Engineer: What surface does the binder cover on this target, the DUF732 domain-containing protein from Mycobacterium?

Analyst: A mostly helical face that includes the stretch near the end of the chain. Every structure and binding outcome we discuss is computed, not measured.

Engineer: Here is the target: MSYVSQPDAVHWGASACDELRNGADVPAVVSTLKNNGGFTTRDAGAIIGAATSELCPDQHQTAMQWAYGQTAS

And the starting nanobody, our first baseline: QVQLVESGGGSVQAGGSLRLSCAASGVISSIKSMGWFRQAPGKQREFVAAIDLTGGNTYYADSVKGRFTITRDNAKNTMYLQMDSLKPEDTAVYYCNAVRDVFIFGGDNYWGQGTQVTVSS

A model of the two together, with the target as the first chain:
């Protein structure tokens, strides 16, 4: 399990917001966070949740629908 | 720590309506989202609708948007799903769900026992 400092989480949250605003779907953003950021799926989900709540609220509905899809499984 | 009890399922003809209820009890102050999911035979459980208890925002799957309405009675800790214009494709077991944070996987996640909805053509 990897820990990322709070400044790194802010940078990756901003990156996630930029990808979502450019039309990437949430699974693609998760892949970027895992492959480039070294996060687990769980930590990528937490980053996306925090980012869409605090940095890009226009993307929050998209993130919520993805998260509910994960909850269904 | 949290108990969810569904009611209101049944059989209706296509075009009909049903209203599902989910009563929450126990340590419910930490729950920040409640919702409905459904599972048809041979299919994966899928999201239907949810309500964010912190801001009251509602979310719907595309397949039910405009036909289903989720509401909450805070005084009774009860969530409702009004299902109108029902189609045979809506036939499924409907489950109530409650979570502390939908983005924190492996956290507090509670499910009811399910209630059957059957829509005949």
């Amino acid at each position: 399990m990897s820990y990322v400092s709070q400044p790194d989480a802010v940078h990756w949250g901003a990156s996630a917001c930029d990808e979502l605003r450019n039309g990437a779907d949430v699974p693609a953003v998760v892949s970027t966070l895992k492959n480039n950021g070294g996060f687990t799926t769980r930590d990528a989900g937490a980053i996306i949740g925090a980012a869409t709540s605090e940095l890009c609220p226009d993307q929050h509905q998209t993130a919520m629908q993805w998260a509910y899809g994960q909850t269904a499984s | 720590q949290v108990q969810l009890v569904e009611s209101g399922g049944g059989s209706v003809q296509a075009g009909g309506s049903l209203r599902l209820s989910c009563a929450a009890s126990g340590v419910i102050s930490s729950i920040k989202s409640m919702g409905w999911f459904r599972q048809a035979p041979g299919k994966q459980r899928e999201f239907v609708a949810a309500i964010d208890l912190t801001g009251g925002n509602t979310y719907y799957a595309d397949s039910v948007k405009g036909r289903f309405t989720i509401t909450r009675d805070n005084a009774k800790n009860t969530m409702y799903l009004q299902m109108d214009s029902l189609k045979p494709e809506d036939t499924a077991v409907y489950y109530c769900n409650a979570v502390r944070d939908v983005f924190i996987f492996g956290g507090d996640n509670y499910w009811g026992q399910g209630t059957q909805v059957t829509v005949s053509s």

Numbering runs sequentially along each chain, without an antibody scheme. The first design has D101Y and F103W in the binder's CDR3. D101 has no steady contact, while F103 rests on the target's G45, G49, A63, M64 and A67. Does the pair weaken binding?

Analyst: Yes, it is predicted to. No reliable pose emerges, so I can't say which larger ring is responsible. The baseline stays.

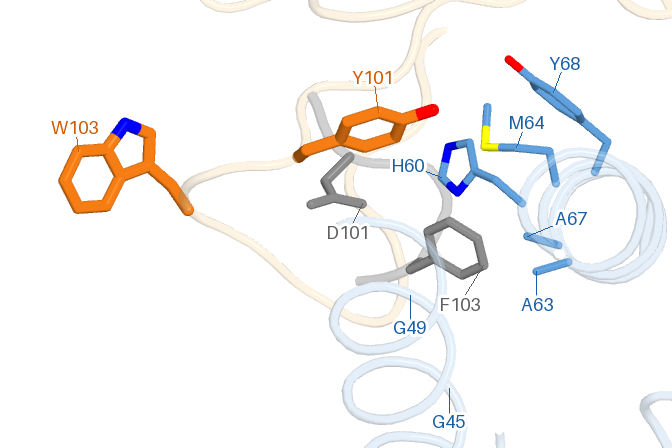
F103W and D101Y laid onto the earlier pose near target G45, G49, M64 and A67, with old side chains gray, new ones orange and target residues blue. In every panel, a dashed line is a polar contact in that particular model; the text follows the consensus of the predictions, so the two can differ.

Engineer: Would D101Y with D52R, in CDR2, make the binder better? Neither aspartate touches the target consistently.

Analyst: Probably not; it looks worse, again without a dependable pose. Both mutations remove a negative charge, but their effects can't be separated.

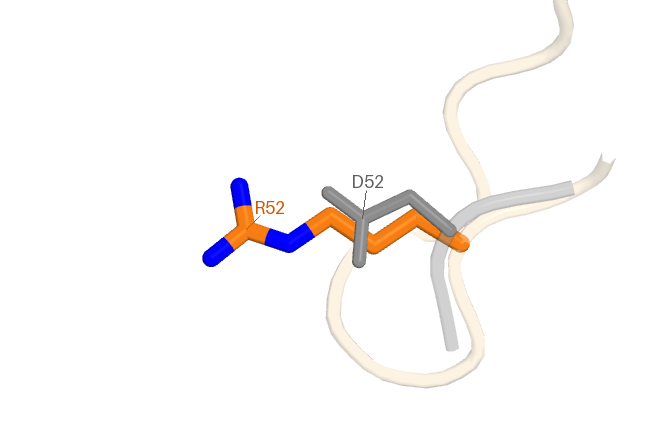
D52R laid onto the earlier pose, with no target residue close enough to draw.

Engineer: Next come A50L and F105L. The binder's A50 touches target Y68, and F105 lies against target W66 and Q70. Do they disrupt association?

Analyst: No, the prediction is that they promote it, and both enter the baseline. L50 reaches target M64 as well as Y68, and L105 adds target T41 and A67. Target Y68 trades its hydrogen bond with binder S33 for bonds with N97 and the G35 backbone, and gains packing from V99. Binder R45 loses its bond to target A72. The leucines may fit these nonpolar patches more snugly, though neither earns the credit alone.

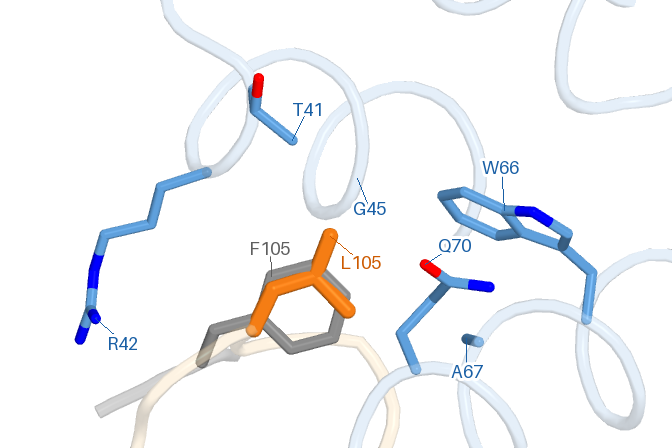
F105L beside target T41, R42, G45, W66, A67 and Q70.

Engineer: Do F103L and G106S weaken binding? F103 now meets target G49, H60, A63, M64 and A67, while G106 makes no lasting contact.

Analyst: Yes, modelled binding is weaker, and the pose is uncertain. Leucine may underfill the ring's space, or serine may restrict the loop. We keep neither.

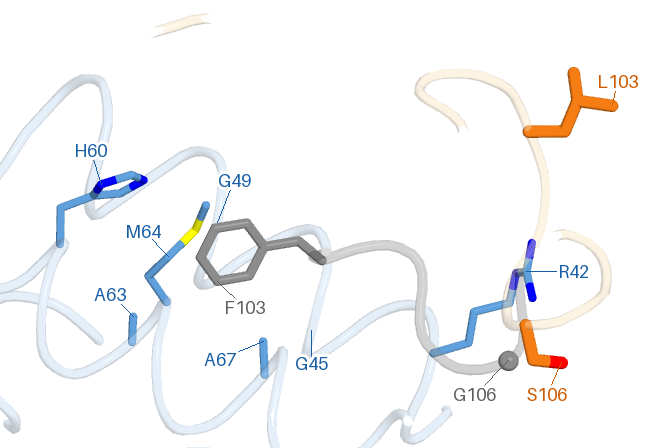
F103L and G106S laid onto the earlier pose near target G45, G49, H60, M64 and A67.

Engineer: The binder's I104 only grazes target R42. Would I104S make the binder better?

Analyst: Probably, yes, and it joins the baseline. S104 merely brushes target R42 and T71, but its surroundings change. Binder V102 gains a backbone hydrogen bond to T71, V99 packs there too, and Y59 reaches target H60. Binder N109 and W111 let go of T71, and R45 leaves target A72. I infer that shedding a greasy, little-used side chain lets the loop settle differently.

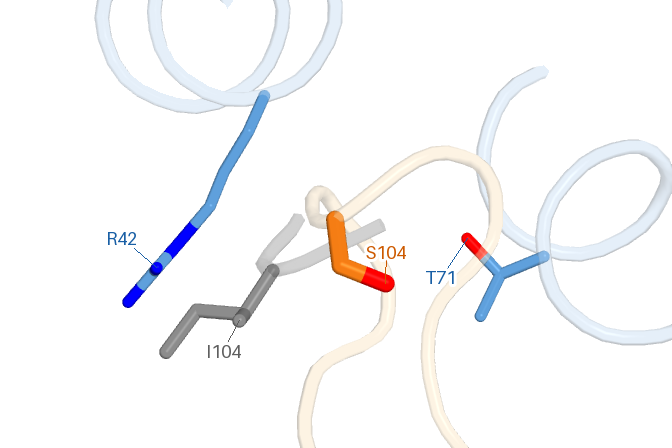
I104S beside target R42 and T71.

Engineer: Do V102T and G107Y disrupt association? Besides that backbone bond, V102 contacts target M64, A67 and Y68. G107 skims T71.

Analyst: Yes, severely in the prediction, with no trustworthy pose. Threonine brings a hydroxyl to a nonpolar patch, and tyrosine replaces a flexible glycine. Either could be costly.

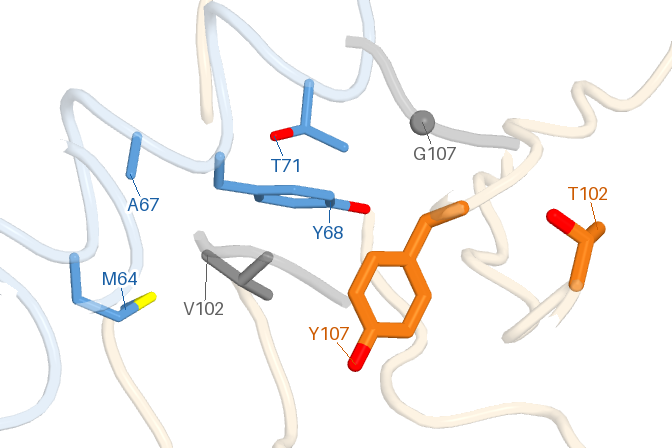
V102T and G107Y laid onto the earlier pose near target M64, A67, Y68 and T71.

Engineer: The binder's L50 sits against target M64 and Y68. Does L50I weaken binding?

Analyst: Yes, predicted binding falls sharply, and no convincing pose remains. Isoleucine is the same size but branches closer to the backbone, so shape seems to matter here beyond greasiness.

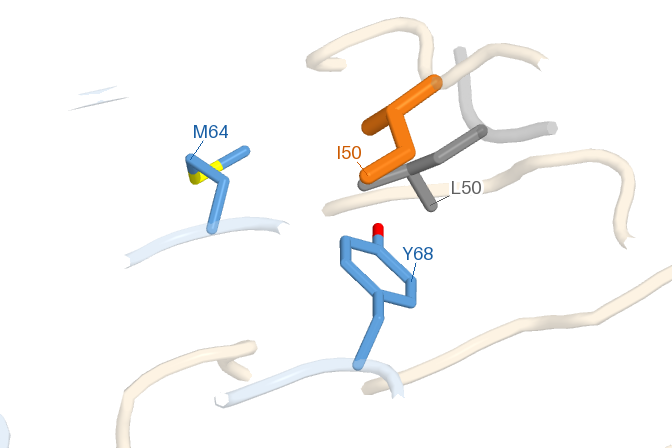
L50I beside target M64 and Y68.

Engineer: Would Y59Q with V99I make the binder better? Y59 covers target H60, Q61 and M64, and V99 touches target Y68 and T71.

Analyst: Probably not; it looks far worse, and the binder can't be placed with confidence. Losing the flat ring could cost packing, or the extra carbon at 99 could crowd Y68.

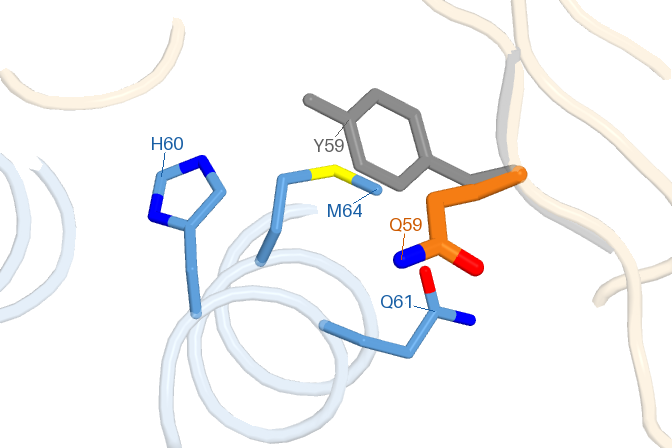
Y59Q laid onto the earlier pose near target H60, Q61 and M64.

Engineer: The binder's D52 still has no steady partner. Does D52R alone disrupt association?

Analyst: Yes, the computed loss is large, with no reliable pose. The contacts don't explain it, but the longer side chain or reversed charge may be hard to accommodate.

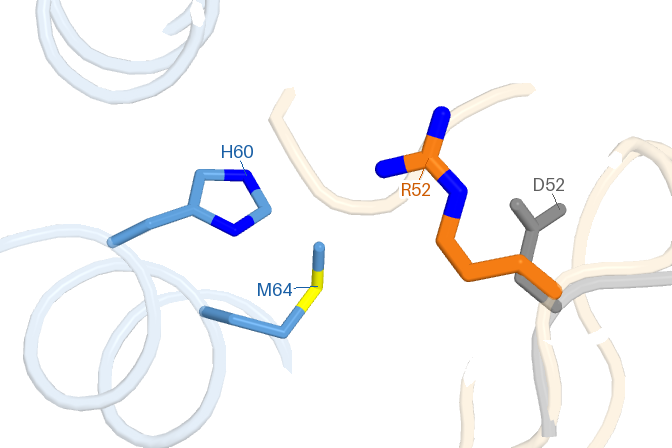
D52R near target H60 and M64.

Engineer: Does G107H weaken binding? The binder's glycine is only just in reach of target T71.

Analyst: Yes, by a wide predicted margin. H107 grazes target R42. Binder N109 and W111 return to T71 and L105 gains target Q70, but V99 and V102 lose their hold on T71, and Y59 leaves target H60. That undoes much of the rearrangement seen with I104S, suggesting the loop relies on glycine's flexibility or small size.

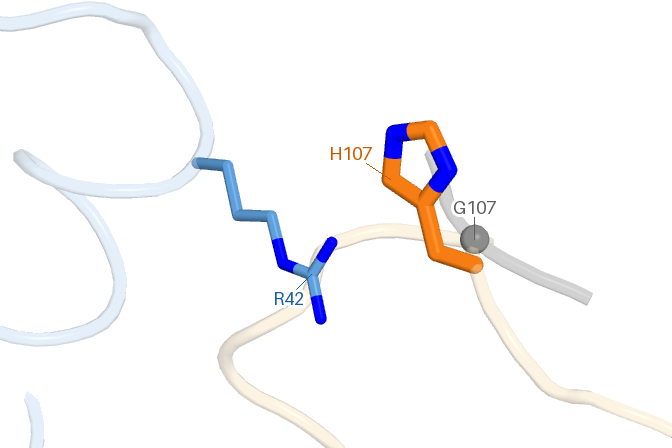
G107H beside target R42.

Engineer: Now D101Y and F103W on the current baseline. D101 brushes target T71, and F103 contacts target G45, G49, H60, A63, M64 and A67. Would they make the binder better?

Analyst: Probably, yes, so both are carried forward. Y101 lies against target R42 and A46, and W103 keeps the phenylalanine's partners while adding target I48. Binder L105 gains target Q70, while V102 loses A67. Target glycines and alanines leave room for a broad ring, which may suit tryptophan. The same pair looks worse on the starting sequence, so the benefit apparently depends on some of the mutations kept since.

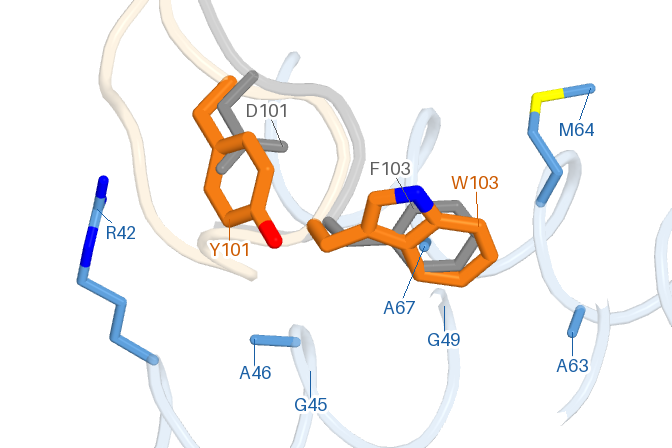
F103W and D101Y among target R42, G45, A46, G49, A63, M64 and A67.

Engineer: The binder's L53, in CDR2, makes no regular contact. Does L53V disrupt association?

Analyst: No, modelled association is essentially unaffected. Valine doesn't engage the target either, which probably explains the tolerance. The baseline keeps leucine.

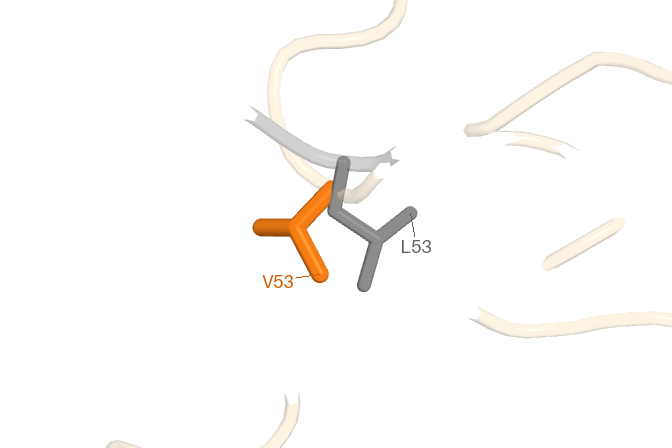
L53V, with no target residue close enough to draw.

Engineer: On this baseline, too, D52 lacks a steady contact. Does D52R weaken binding here?

Analyst: Yes, it is expected to weaken it greatly. The binder adopts a different pose, with R52 against target A14 and S15 and forming a salt bridge to target D18. An attractive charge pair evidently needn't make up for leaving the original arrangement.

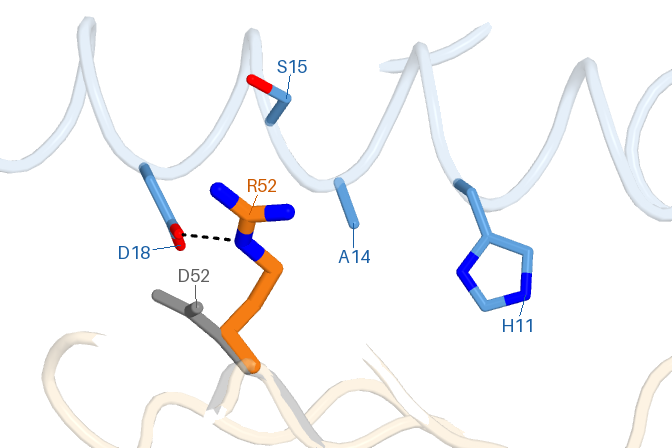
D52R with the old binder laid onto the new pose, near target H11, A14, S15 and D18.

Engineer: Would S104Y with L105A make the binder better? S104 now rests on target R42. L105 touches target V30, T41, G45, W66, A67 and Q70, and its backbone bonds to T71.

Analyst: Probably not; it looks far worse and yields no dependable pose. Alanine would leave much of leucine's nook empty, and tyrosine may be too bulky at 104. Either or both could be responsible.

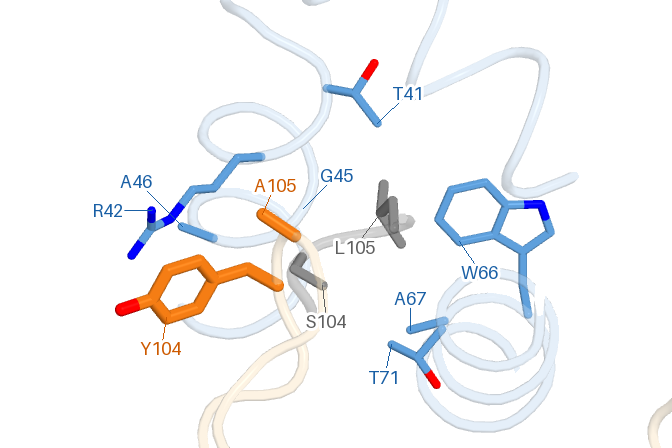
L105A and S104Y near target T41, R42, G45, A46, W66, A67 and T71.

Engineer: Do Y59F and S104T disrupt association? Y59 hydrogen-bonds to target H60 and packs against H60, Q61 and M64, while S104 leans on R42.

Analyst: Yes, predicted association suffers. F59 keeps the packing but has no hydroxyl for the bond. T104 only skims target T41, R42 and T71. Binder Y101 loses target A46, though V102 regains A67. The missing bond or the added branch at 104 could account for it.

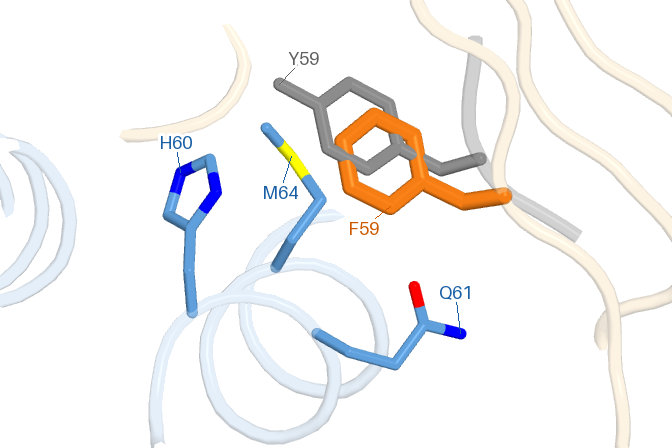
Y59F beside target H60, Q61 and M64.

Engineer: Do K32D in CDR1 and T54I in CDR2 weaken binding? Neither original residue holds on to the target.

Analyst: Yes, heavily in the model. The replacements make no steady contact either, yet the pose shifts. Binder Y60 loses its backbone bond to target Q61, and Y101 comes off A46. The effect seems indirect, perhaps through charge or loop shape.

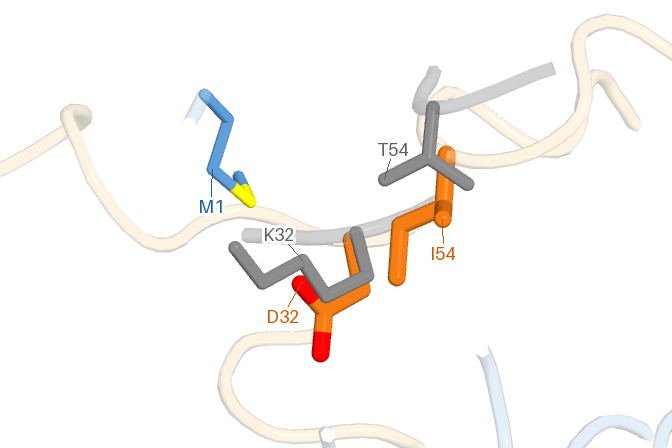
K32D and T54I with the old binder laid onto the new pose, and target M1 drawn.

Engineer: Would I28T with G55S make the binder better? These CDR1 and CDR2 positions also lack steady contacts.

Analyst: Probably not; it looks about unchanged. Both new side chains stay uninvolved, so small polar groups seem tolerated there. The baseline stands.

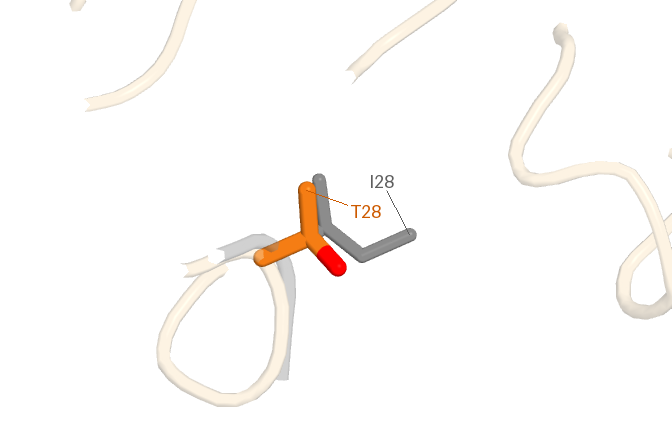
I28T, with no target residue close enough to draw.

Engineer: Does K32D with R100L disrupt association? Neither K32 nor R100, in CDR3, has a steady target partner.

Analyst: Yes, the predicted damage is large, and no credible pose emerges. Contacts offer no explanation. The pair removes positive charge, and both designs containing K32D fare badly, but that mutation never appears alone.

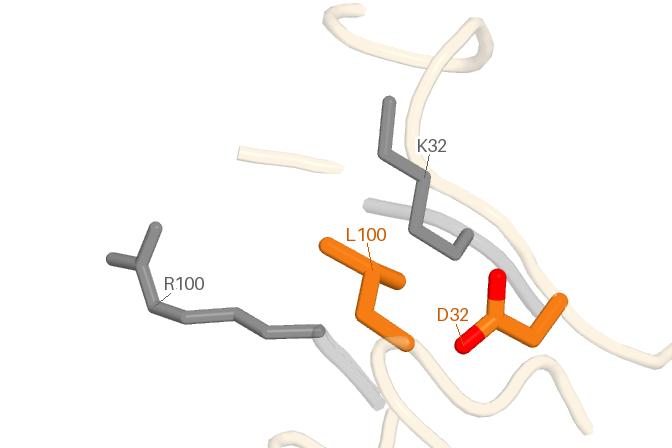
R100L and K32D, with no target residue close enough to draw.

Engineer: Which design is best overall?

Analyst: The one with A50L, D101Y, F103W, I104S and F105L. It is predicted to bind far better than the start, with a confidently modelled interface.

Its sequence is: QVQLVESGGGSVQAGGSLRLSCAASGVISSIKSMGWFRQAPGKQREFVALIDLTGGNTYYADSVKGRFTITRDNAKNTMYLQMDSLKPEDTAVYYCNAVRYVWSLGGDNYWGQGTQVTVSS

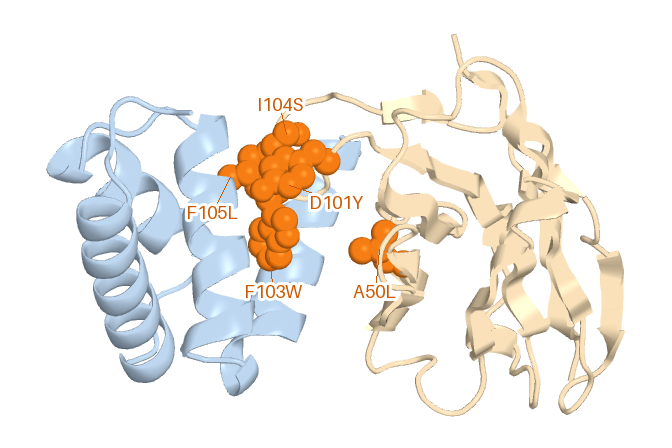
The whole final complex, target pale blue and binder pale orange, with side chains that differ from the start as orange spheres.

Engineer: So what does this target want from a binder?

Analyst: The predictions favor nonpolar packing around target M64, A67 and Y68, backed by hydrogen bonds. Binder F37, F47, L50, V99 and V102 surround Y68, which bonds to N97 and the G35 backbone. Position 50 prefers leucine to isoleucine, and a tyrosine at 59 offers target H60 both a ring and a hydroxyl.

In CDR3, they favor a broad aromatic at 103 over target G45 and G49, and tyrosine at 101 against R42 and A46, provided the rest of the binder accommodates them. The best arrangement has a small serine at 104, leucine at 105 beside target W66, and glycine at 107, with the backbones of 102 and 105 bonding to target T71.

They argue against arginine at 52 and bulk at 107. Paired mutations also suggest caution about shrinking 103 or 105, adding polarity at 102, or altering the charges at 32 and 100. The conservative mutation at 53 and the polar ones at 28 and 55 look neutral, but lacking a target contact doesn't make a position safe to change.